# Side-chain substitutions in a minibinder against PipB2

A tryptophan lay among the loops of the target site, with methionine, cysteine and isoleucine side chains nearby and arginines and aspartates around them. The target was the secreted effector protein PipB2 from Escherichia, or possibly one domain of it.

Target sequence: MIRIDFVTDDVLYLDTDSLIGWDFSGMNLHHAIFDGMCLDGARFNDAHLRNISFITSSLIGADLSSAALMCAWLNHADLTNCNFYQSRPIAADFRHSRLCGADFTAADLRGANFAGTDLQNVCFNGVHYDKRTIWPAAFEPKKRGAVLLD

The binder was a 65-residue miniprotein that met this surface with two helices and an N-terminal loop.

Starting binder sequence: KPKESDFDDVAFTEEEFIEEVKLMIKNGERVAKEYGGEDLAIFKSLLAIFISDYKGYVAFKKANQ

In silico complex, binder last:
Amino acid sequence: MIRIDFVTDDVLYLDTDSLIGWDFSGMNLHHAIFDGMCLDGARFNDAHLRNISFITSSLIGADLSSAALMCAWLNHADLTNCNFYQSRPIAADFRHSRLCGADFTAADLRGANFAGTDLQNVCFNGVHYDKRTIWPAAFEPKKRGAVLLD
Amino acid sequence: KPKESDFDDVAFTEEEFIEEVKLMIKNGERVAKEYGGEDLAIFKSLLAIFISDYKGYVAFKKANQ
């Protein structure tokens, strides 16, 4: 039995010993707290994840495609090989996360914070960002296929 | 299921928006307590973006009926 707390003080109990590969697709998990959990291979595609917290979690190979991630906390998370295709992590905090192999194709990164990340092996084709988006030092998003929005 | 704006999932009454802001403040305070005060400054930035984008969304909907 795994317990997931929410900022609302609501609780979700899952009848499982592991969240590896668990299917959360399409679920409403706004304000959920997954800090420090192992969620490798978990499916969050099309999920509603506003203000969710994944601080220090492992999400290696997780599917976050088309997820609503506005104001999500992803700092210090392991996001290796994560699928962020068409996701909307507007104003999300990715500081100090591991992002090798992650795919942000067509994602909405307006206001997102990538300080302290290595983005060398990350796909940014068709990404939207704005002047509020924070990139790591010497990163040039336009050379990586990202589009600046006013 | 078609994708819509992030705010199409947010309750649009002023009271419901204020409740969302309170939850974001509560979460930011939790994060600052558990992980340190540097995250408080980041939280303030996140909150400002959330409020600004909501106001822009409301104005856009009003202008487009």
């Amino acid at each position: 039995m795994i317990r997931i707390d929410f900022v609302t003080d609501d609780v979700l109990y899952l009848d499982t010993d592991s969240l590896i590969g668990w299917d959360f697709s399409g679920m409403n998990l706004h304000h959920a707290i997954f800090d420090g959990m192992c969620l490798d291979g978990a499916r969050f595609n099309d999920a509603h994840l506003r203000n969710i917290s994944f601080i220090t979690s492992s999400l290696i190979g997780a599917d976050l495609s088309s997820a609503a991630l506005m104001c999500a906390w992803l700092n210090h998370a392991d996001l290796t090989n994560c699928n962020f295709y068409q996701s909307r992590p507007i104003a999300a905090d990715f500081r100090h996360s591991r992002l090798c192999g992650a795919d942000f194709t067509a994602a909405d990164l307006r206001g997102a914070n990538f300080a302290g990340t290595d983005l060398q092996n990350v796909c940014f084709n068709g990404v939207h960002y704005d002047k509020r988006t924070i990139w790591p030092a010497a990163f040039e998003p336009k050379k990586r296929g990202a589009v600046l929005l006013d | 299921k078609p994708k819509e704006s992030d705010f199409d999932d947010v309750a649009f009454t002023e009271e419901e928006f204020i409740e969302e802001v309170k939850l974001m403040i509560k979460n930011g305070e939790r994060v600052a307590k558990e992980y340190g005060g540097e995250d408080l400054a980041i939280f303030k930035s996140l909150l400002a973006i959330f409020i600004s984008d909501y106001k822009g969304y409301v104005a856009f909907k009003k202008a487009n009926q």

All structures and binding changes came from a computer model's assessment of each variant, not from measurement. Each substitution was made in the binder that was then the running best, initially the starting design.

1. R30Q replaced a helix 1 arginine that lay against target I33, formed a salt bridge with target D35 and hydrogen-bonded to target S53. Predicted binding was far weaker, and the variant could not be placed on the target with confidence. Glutamine is shorter and uncharged, so it probably could not sustain the arginine's polar network.

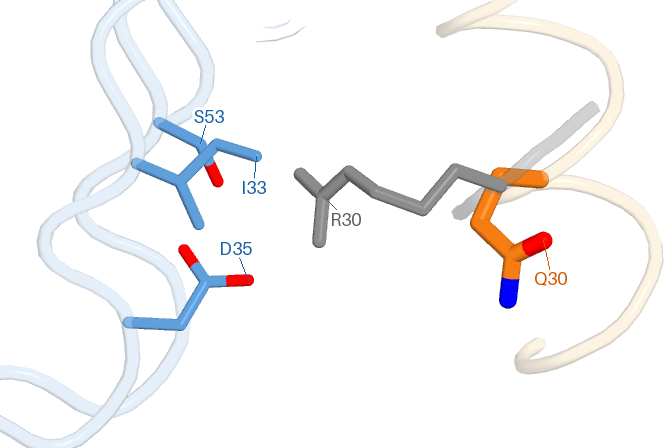
R30Q is shown with the old side chain in gray, the new one in orange, and target I33, D35 and S53 in blue. Throughout, dashed lines are the polar contacts of just the one model drawn; the text goes by what most predictions agree on, which may be fewer bonds.

2. D39Y changed a helix 2 aspartate that paired with target R95 but also sat near the like charge of target D93. Predicted affinity stayed about level. The tyrosine rested against target W73 and N75. Relief from repulsion and the new packing may have been offset by losing the link to target R95.

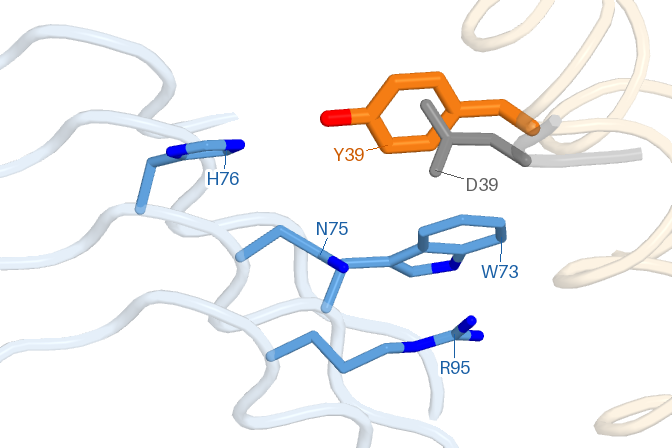
D39Y is shown with target W73, N75, H76 and R95.

3. K3I put isoleucine in the N-terminal loop, where lysine had made no lasting contact with the target. The variant performed much like the running best in silico. Isoleucine found no stable partner either, which suggested that this position contributed little.

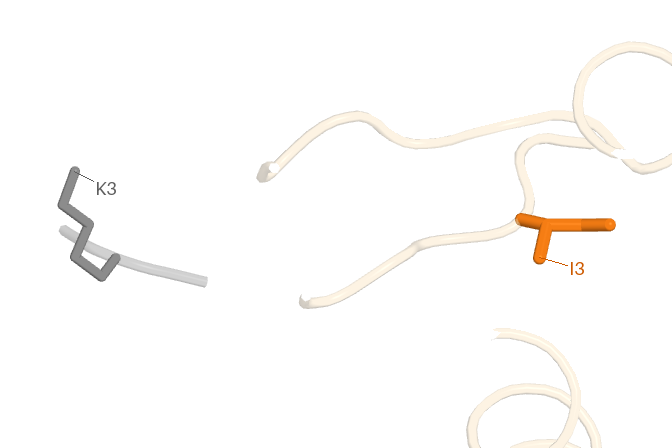
K3I is shown with the old binder overlaid on the new pose and no target residue near enough to draw.

4. F12L exchanged a loop phenylalanine that had no consistent contact with the target. Predicted binding was essentially unchanged. The leucine only grazed target R50, so the aromatic ring appeared to be dispensable in this setting.

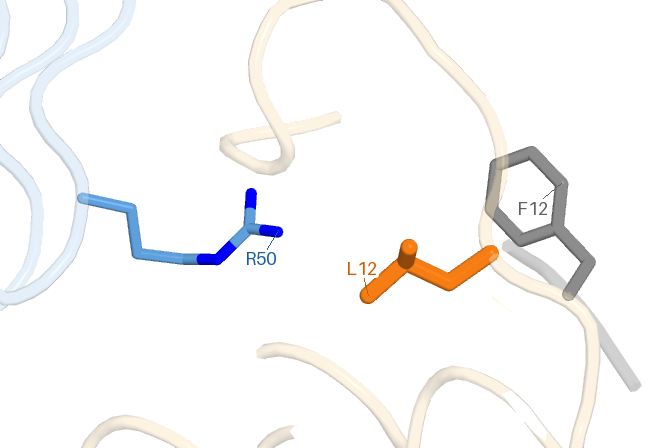
F12L is shown beside target R50.

5. M24E placed glutamate where a helix 1 methionine had nestled against target N51 and C71. Predicted affinity was far lower. Glutamate reached the same residues, so the contacts alone did not explain the drop. A likely cause was the cost of stripping water from a carboxylate in a spot suited to a nonpolar side chain.

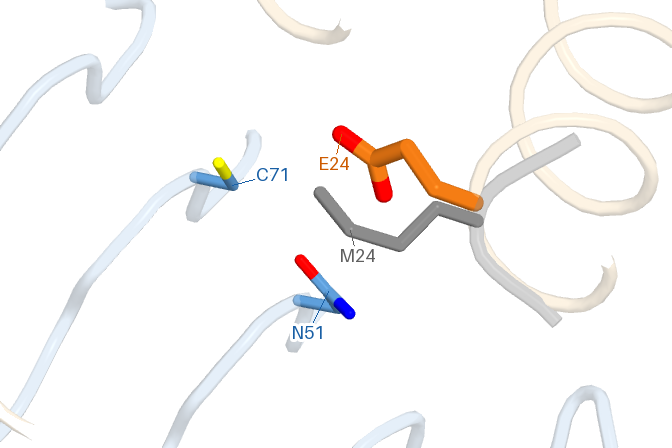
M24E is shown with target N51 and C71.

6. V31K replaced a helix 1 valine that sat against target I55 and W73. The variant underperformed the running best by a wide margin in silico. Lysine still touched both residues, but binder Y35 lost its hydrogen bond to target D35, and binder N27 its packing against target N51. A long, charged side chain probably fitted this hydrophobic patch poorly and disturbed its neighbors.

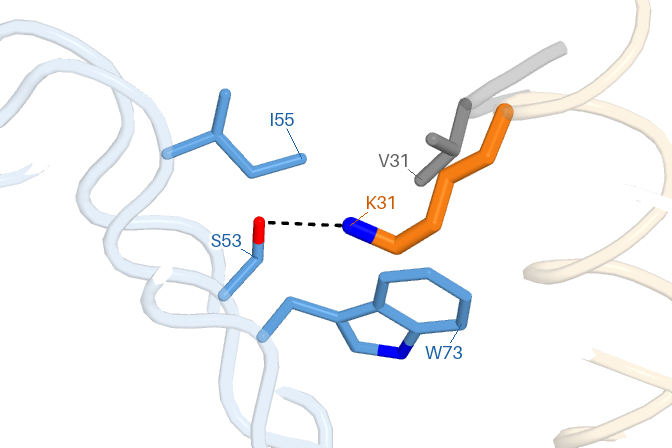
V31K is shown with target S53, I55 and W73.

7. K26R altered a helix 1 lysine that lay along target V7, hydrogen-bonded to its backbone and formed a salt bridge with target D9. There was little change in predicted affinity. Arginine reproduced these interactions, suggesting that either long, positive side chain could serve here.

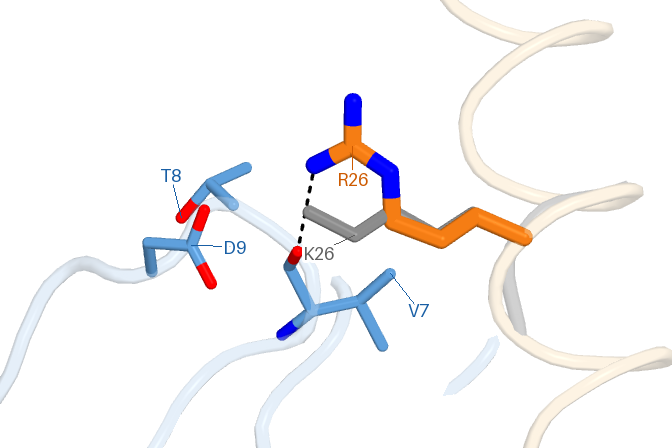
K26R is shown with target V7, T8 and D9.

8. D6W introduced tryptophan in place of a loop aspartate that was salt-bridged to target R88. Predicted binding held about steady. The indole settled against target M70 and I90, while binder F7 and F50 lost touch with that methionine. The new packing seemed only to make up for what it displaced.

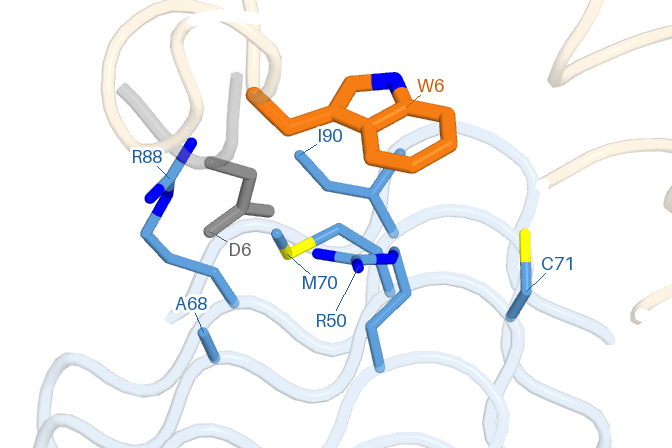
D6W is shown with target residues including M70, R88 and I90.

9. R30A cut back to a methyl group the arginine that engaged target I33, D35 and S53. Predicted affinity fell sharply, and no reliable bound arrangement emerged. Together with R30Q, this suggested that the site depended on arginine's reach and positive charge, which neither a small side chain nor a neutral polar one supplied.

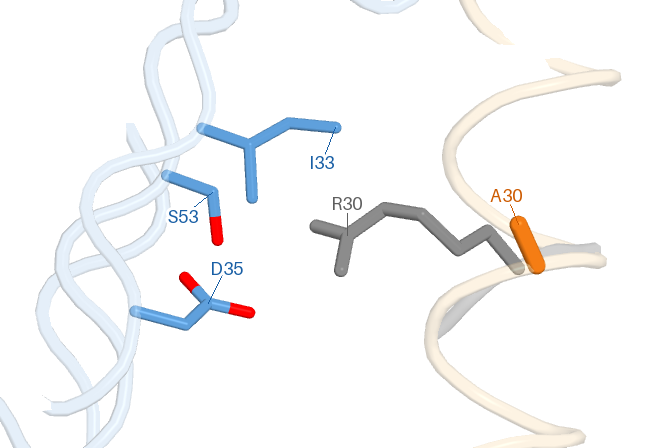
R30A is shown overlaid on the earlier design's pose, with target I33, D35 and S53.

10. S52A removed the hydroxyl from a helix 2 serine that had no persistent partner on the target. In silico, the variant roughly matched the running best. Alanine made no regular contact either, so there was probably little at the interface to gain or lose.

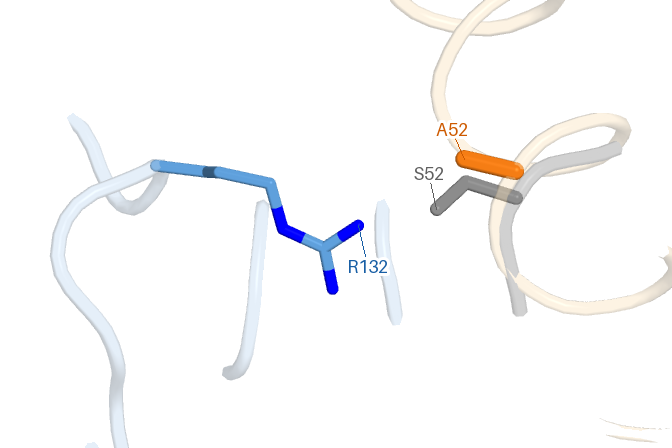
S52A is shown near target R132.

11. K3L swapped leucine for the loop lysine that lacked any settled target contact. Predicted affinity was about the same. Leucine did reach target R110 and H128, but contacts made from a presumably mobile chain end may have been worth little.

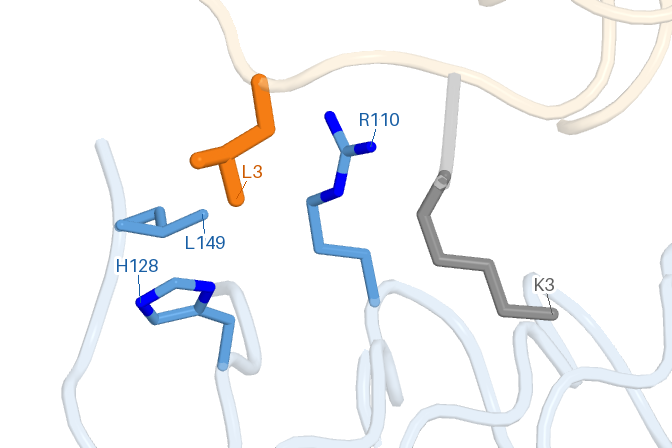
K3L is shown with the old binder overlaid on the new pose, beside target R110, H128 and L149.

12. D39N converted to an amide the helix 2 carboxylate that paired with target R95 and lay close to target D93. Predicted binding was far stronger, and the variant became the running best. Asparagine hydrogen-bonded to target R95 without a like charge near target D93. Binder I42 also gained packing against that aspartate, and binder Y35 against target D35. Since tyrosine had removed the charge to no benefit, the advantage probably came from shedding it while keeping a polar link to the arginine.

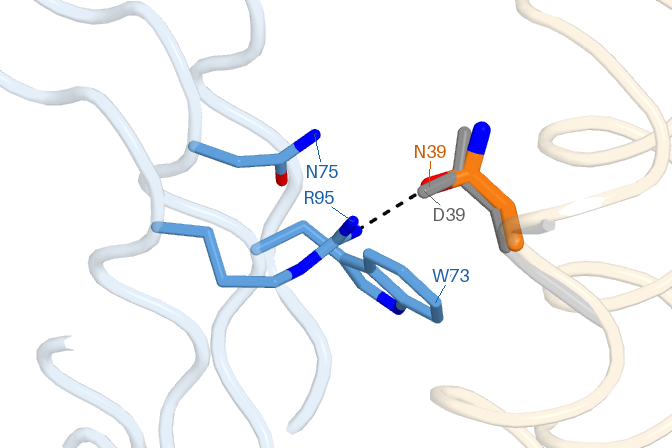
D39N is shown with target W73, N75 and R95.

13. D6W was next made in the binder carrying D39N, where the aspartate touched target A68 and M70 as well as pairing with target R88. Predicted affinity hardly moved. Tryptophan spread across target M70, C71, I90 and A91, but binder F7 and D53 lost contact with the methionine. Again, one set of interactions appeared to have been traded for another.

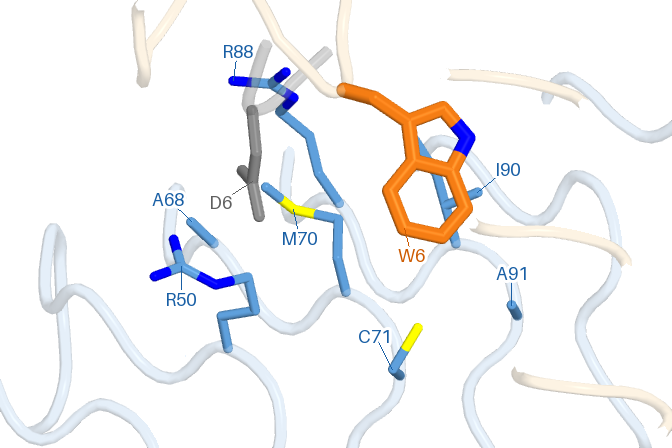
D6W is shown with target residues including M70, C71, R88, I90 and A91.

14. V31I added one carbon to the valine resting on target I55 and W73. The variant was on a par with the running best in silico. Isoleucine kept the same partners. Set beside V31K, this implied that the patch accepted a little extra bulk if the side chain stayed nonpolar.

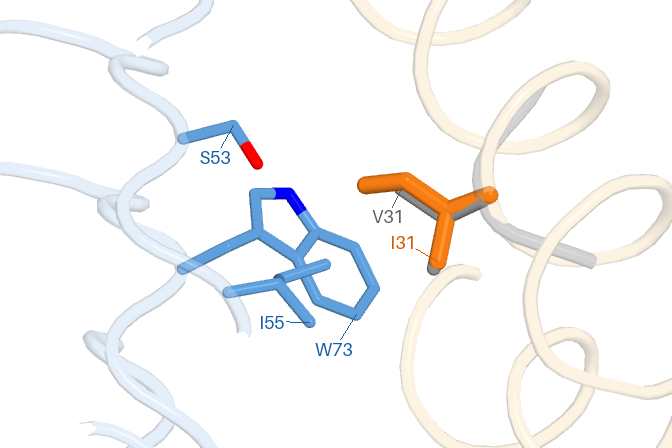
V31I is shown with target S53, I55 and W73.

15. K3I was repeated with D39N present, where the lysine just brushed target R110. No clear shift in predicted binding followed. Isoleucine lay more fully against that arginine, but as with leucine, packing at this outlying position seemed to add little.

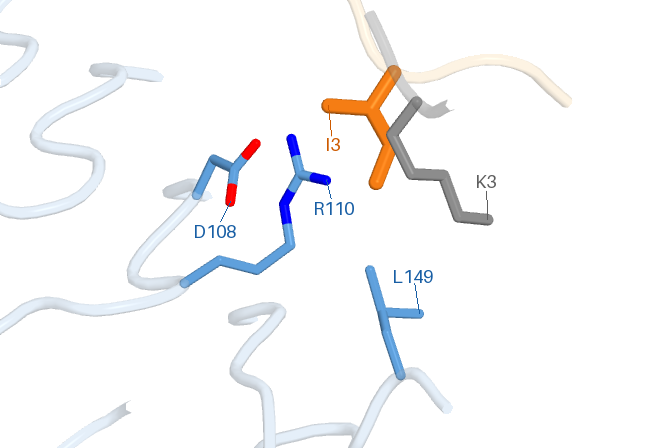
K3I is shown with target D108, R110 and L149.

16. S52Y put a large aromatic ring on helix 2, where serine now made glancing contact with target R132. Predicted affinity remained similar. Despite its size, tyrosine also only skimmed the arginine. Like S52A, this pointed to a position at the margin of the interface.

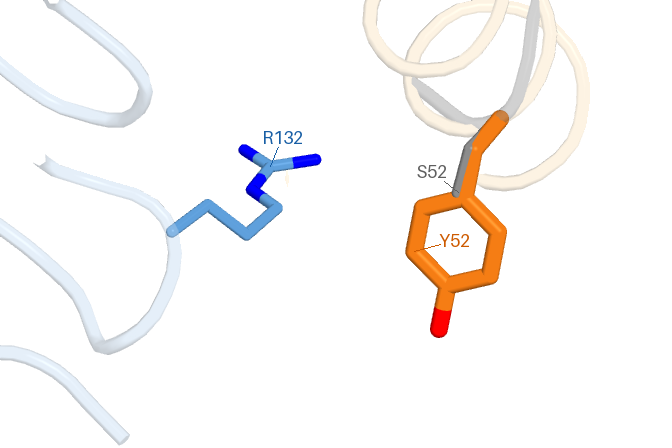
S52Y is shown near target R132.

17. I42L moved the branch point of a helix 2 side chain that fitted against target W73, D93 and R95. The variant underperformed the running best in silico. Leucine kept only the contact with target R95. The two isomers are similarly hydrophobic, so the loss probably reflected shape, with isoleucine's branch near the backbone better matching this surface.

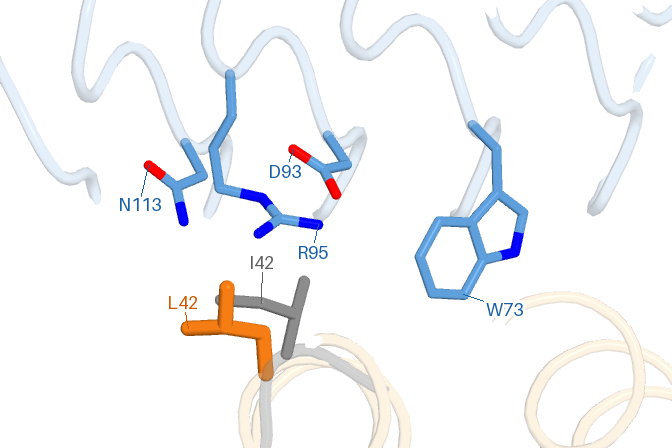
I42L is shown with target W73, D93, R95 and N113.

18. D8Q replaced a loop aspartate that had no sustained contact with the target. Predicted affinity was higher, and this variant, which retained D39N, became the running best. Glutamine lay against target R88, and the loop's contacts shifted: binder D9 gained packing against target M70 and R88, and binder V10 against target M70. Binder D6 lost its salt bridge, binder F7 left target M70, and binder L23 left target V7. The gain may have come from the resettled loop as much as from the glutamine itself.

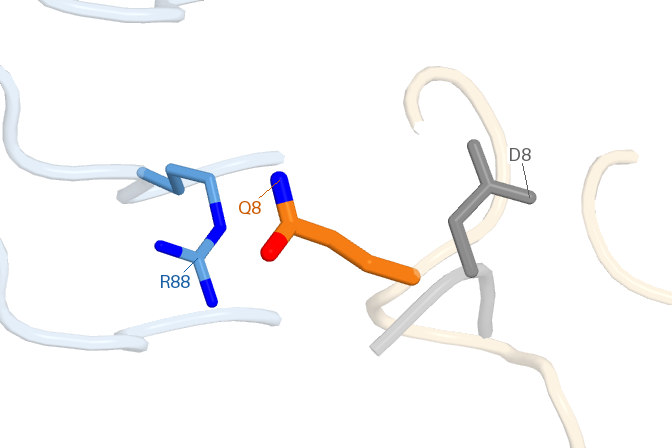
D8Q is shown beside target R88.

19. L23Q made a polar residue of the helix 1 leucine that leaned on target T8 and H31. Predicted binding was comparable to that of the running best, and the substitution was not kept. Glutamine touched the same residues, whose own polarity may explain why an amide was tolerated.

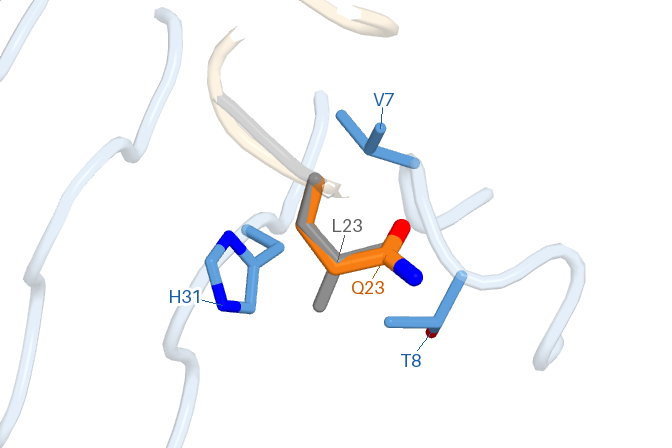
L23Q is shown with target V7, T8 and H31.

The best design overall carried D8Q/D39N. It far outperformed the starting design in silico, and its interface was predicted with confidence.

Final binder sequence: KPKESDFQDVAFTEEEFIEEVKLMIKNGERVAKEYGGENLAIFKSLLAIFISDYKGYVAFKKANQ

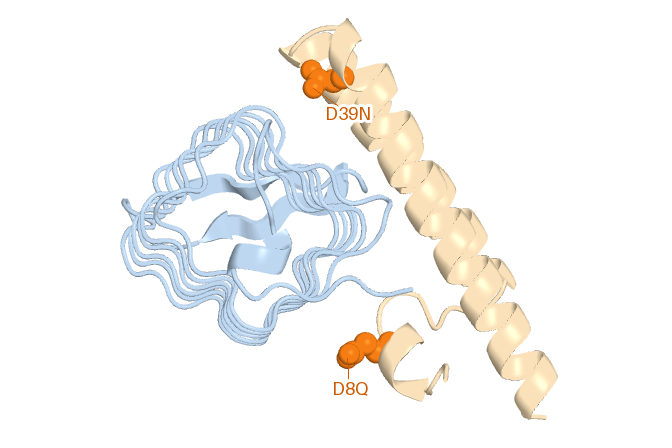
The final complex is shown with the target in pale blue, the binder in pale orange and the D8Q/D39N side chains as orange spheres.

On helix 1, the predictions favored arginine at binder position 30, reaching target I33, D35 and S53. They also favored nonpolar side chains nearby: methionine at 24 against target N51 and C71, and valine or isoleucine at 31 against target I55 and W73. Either lysine or arginine at binder position 26 could pair with target D9.

On helix 2, they favored asparagine at binder position 39, neutral beside target D93 yet able to hydrogen-bond to target R95, and isoleucine over leucine at 42. In the loop, glutamine at 8 was preferred to aspartate, near target R88. The modelled interface also included polar contacts from binder E20, N27, Y35 and D53 and hydrophobic packing from binder F43, L46, I49 and F50, although no variant tested those positions.

The substitutions tried at binder positions 3, 6, 12, 23 and 52 made little predicted difference, even when they added contacts. What the predictions disfavored was trading binder R30 for a shorter, neutral residue, placing a charge at 24 or 31, and shifting the branch of the side chain at 42.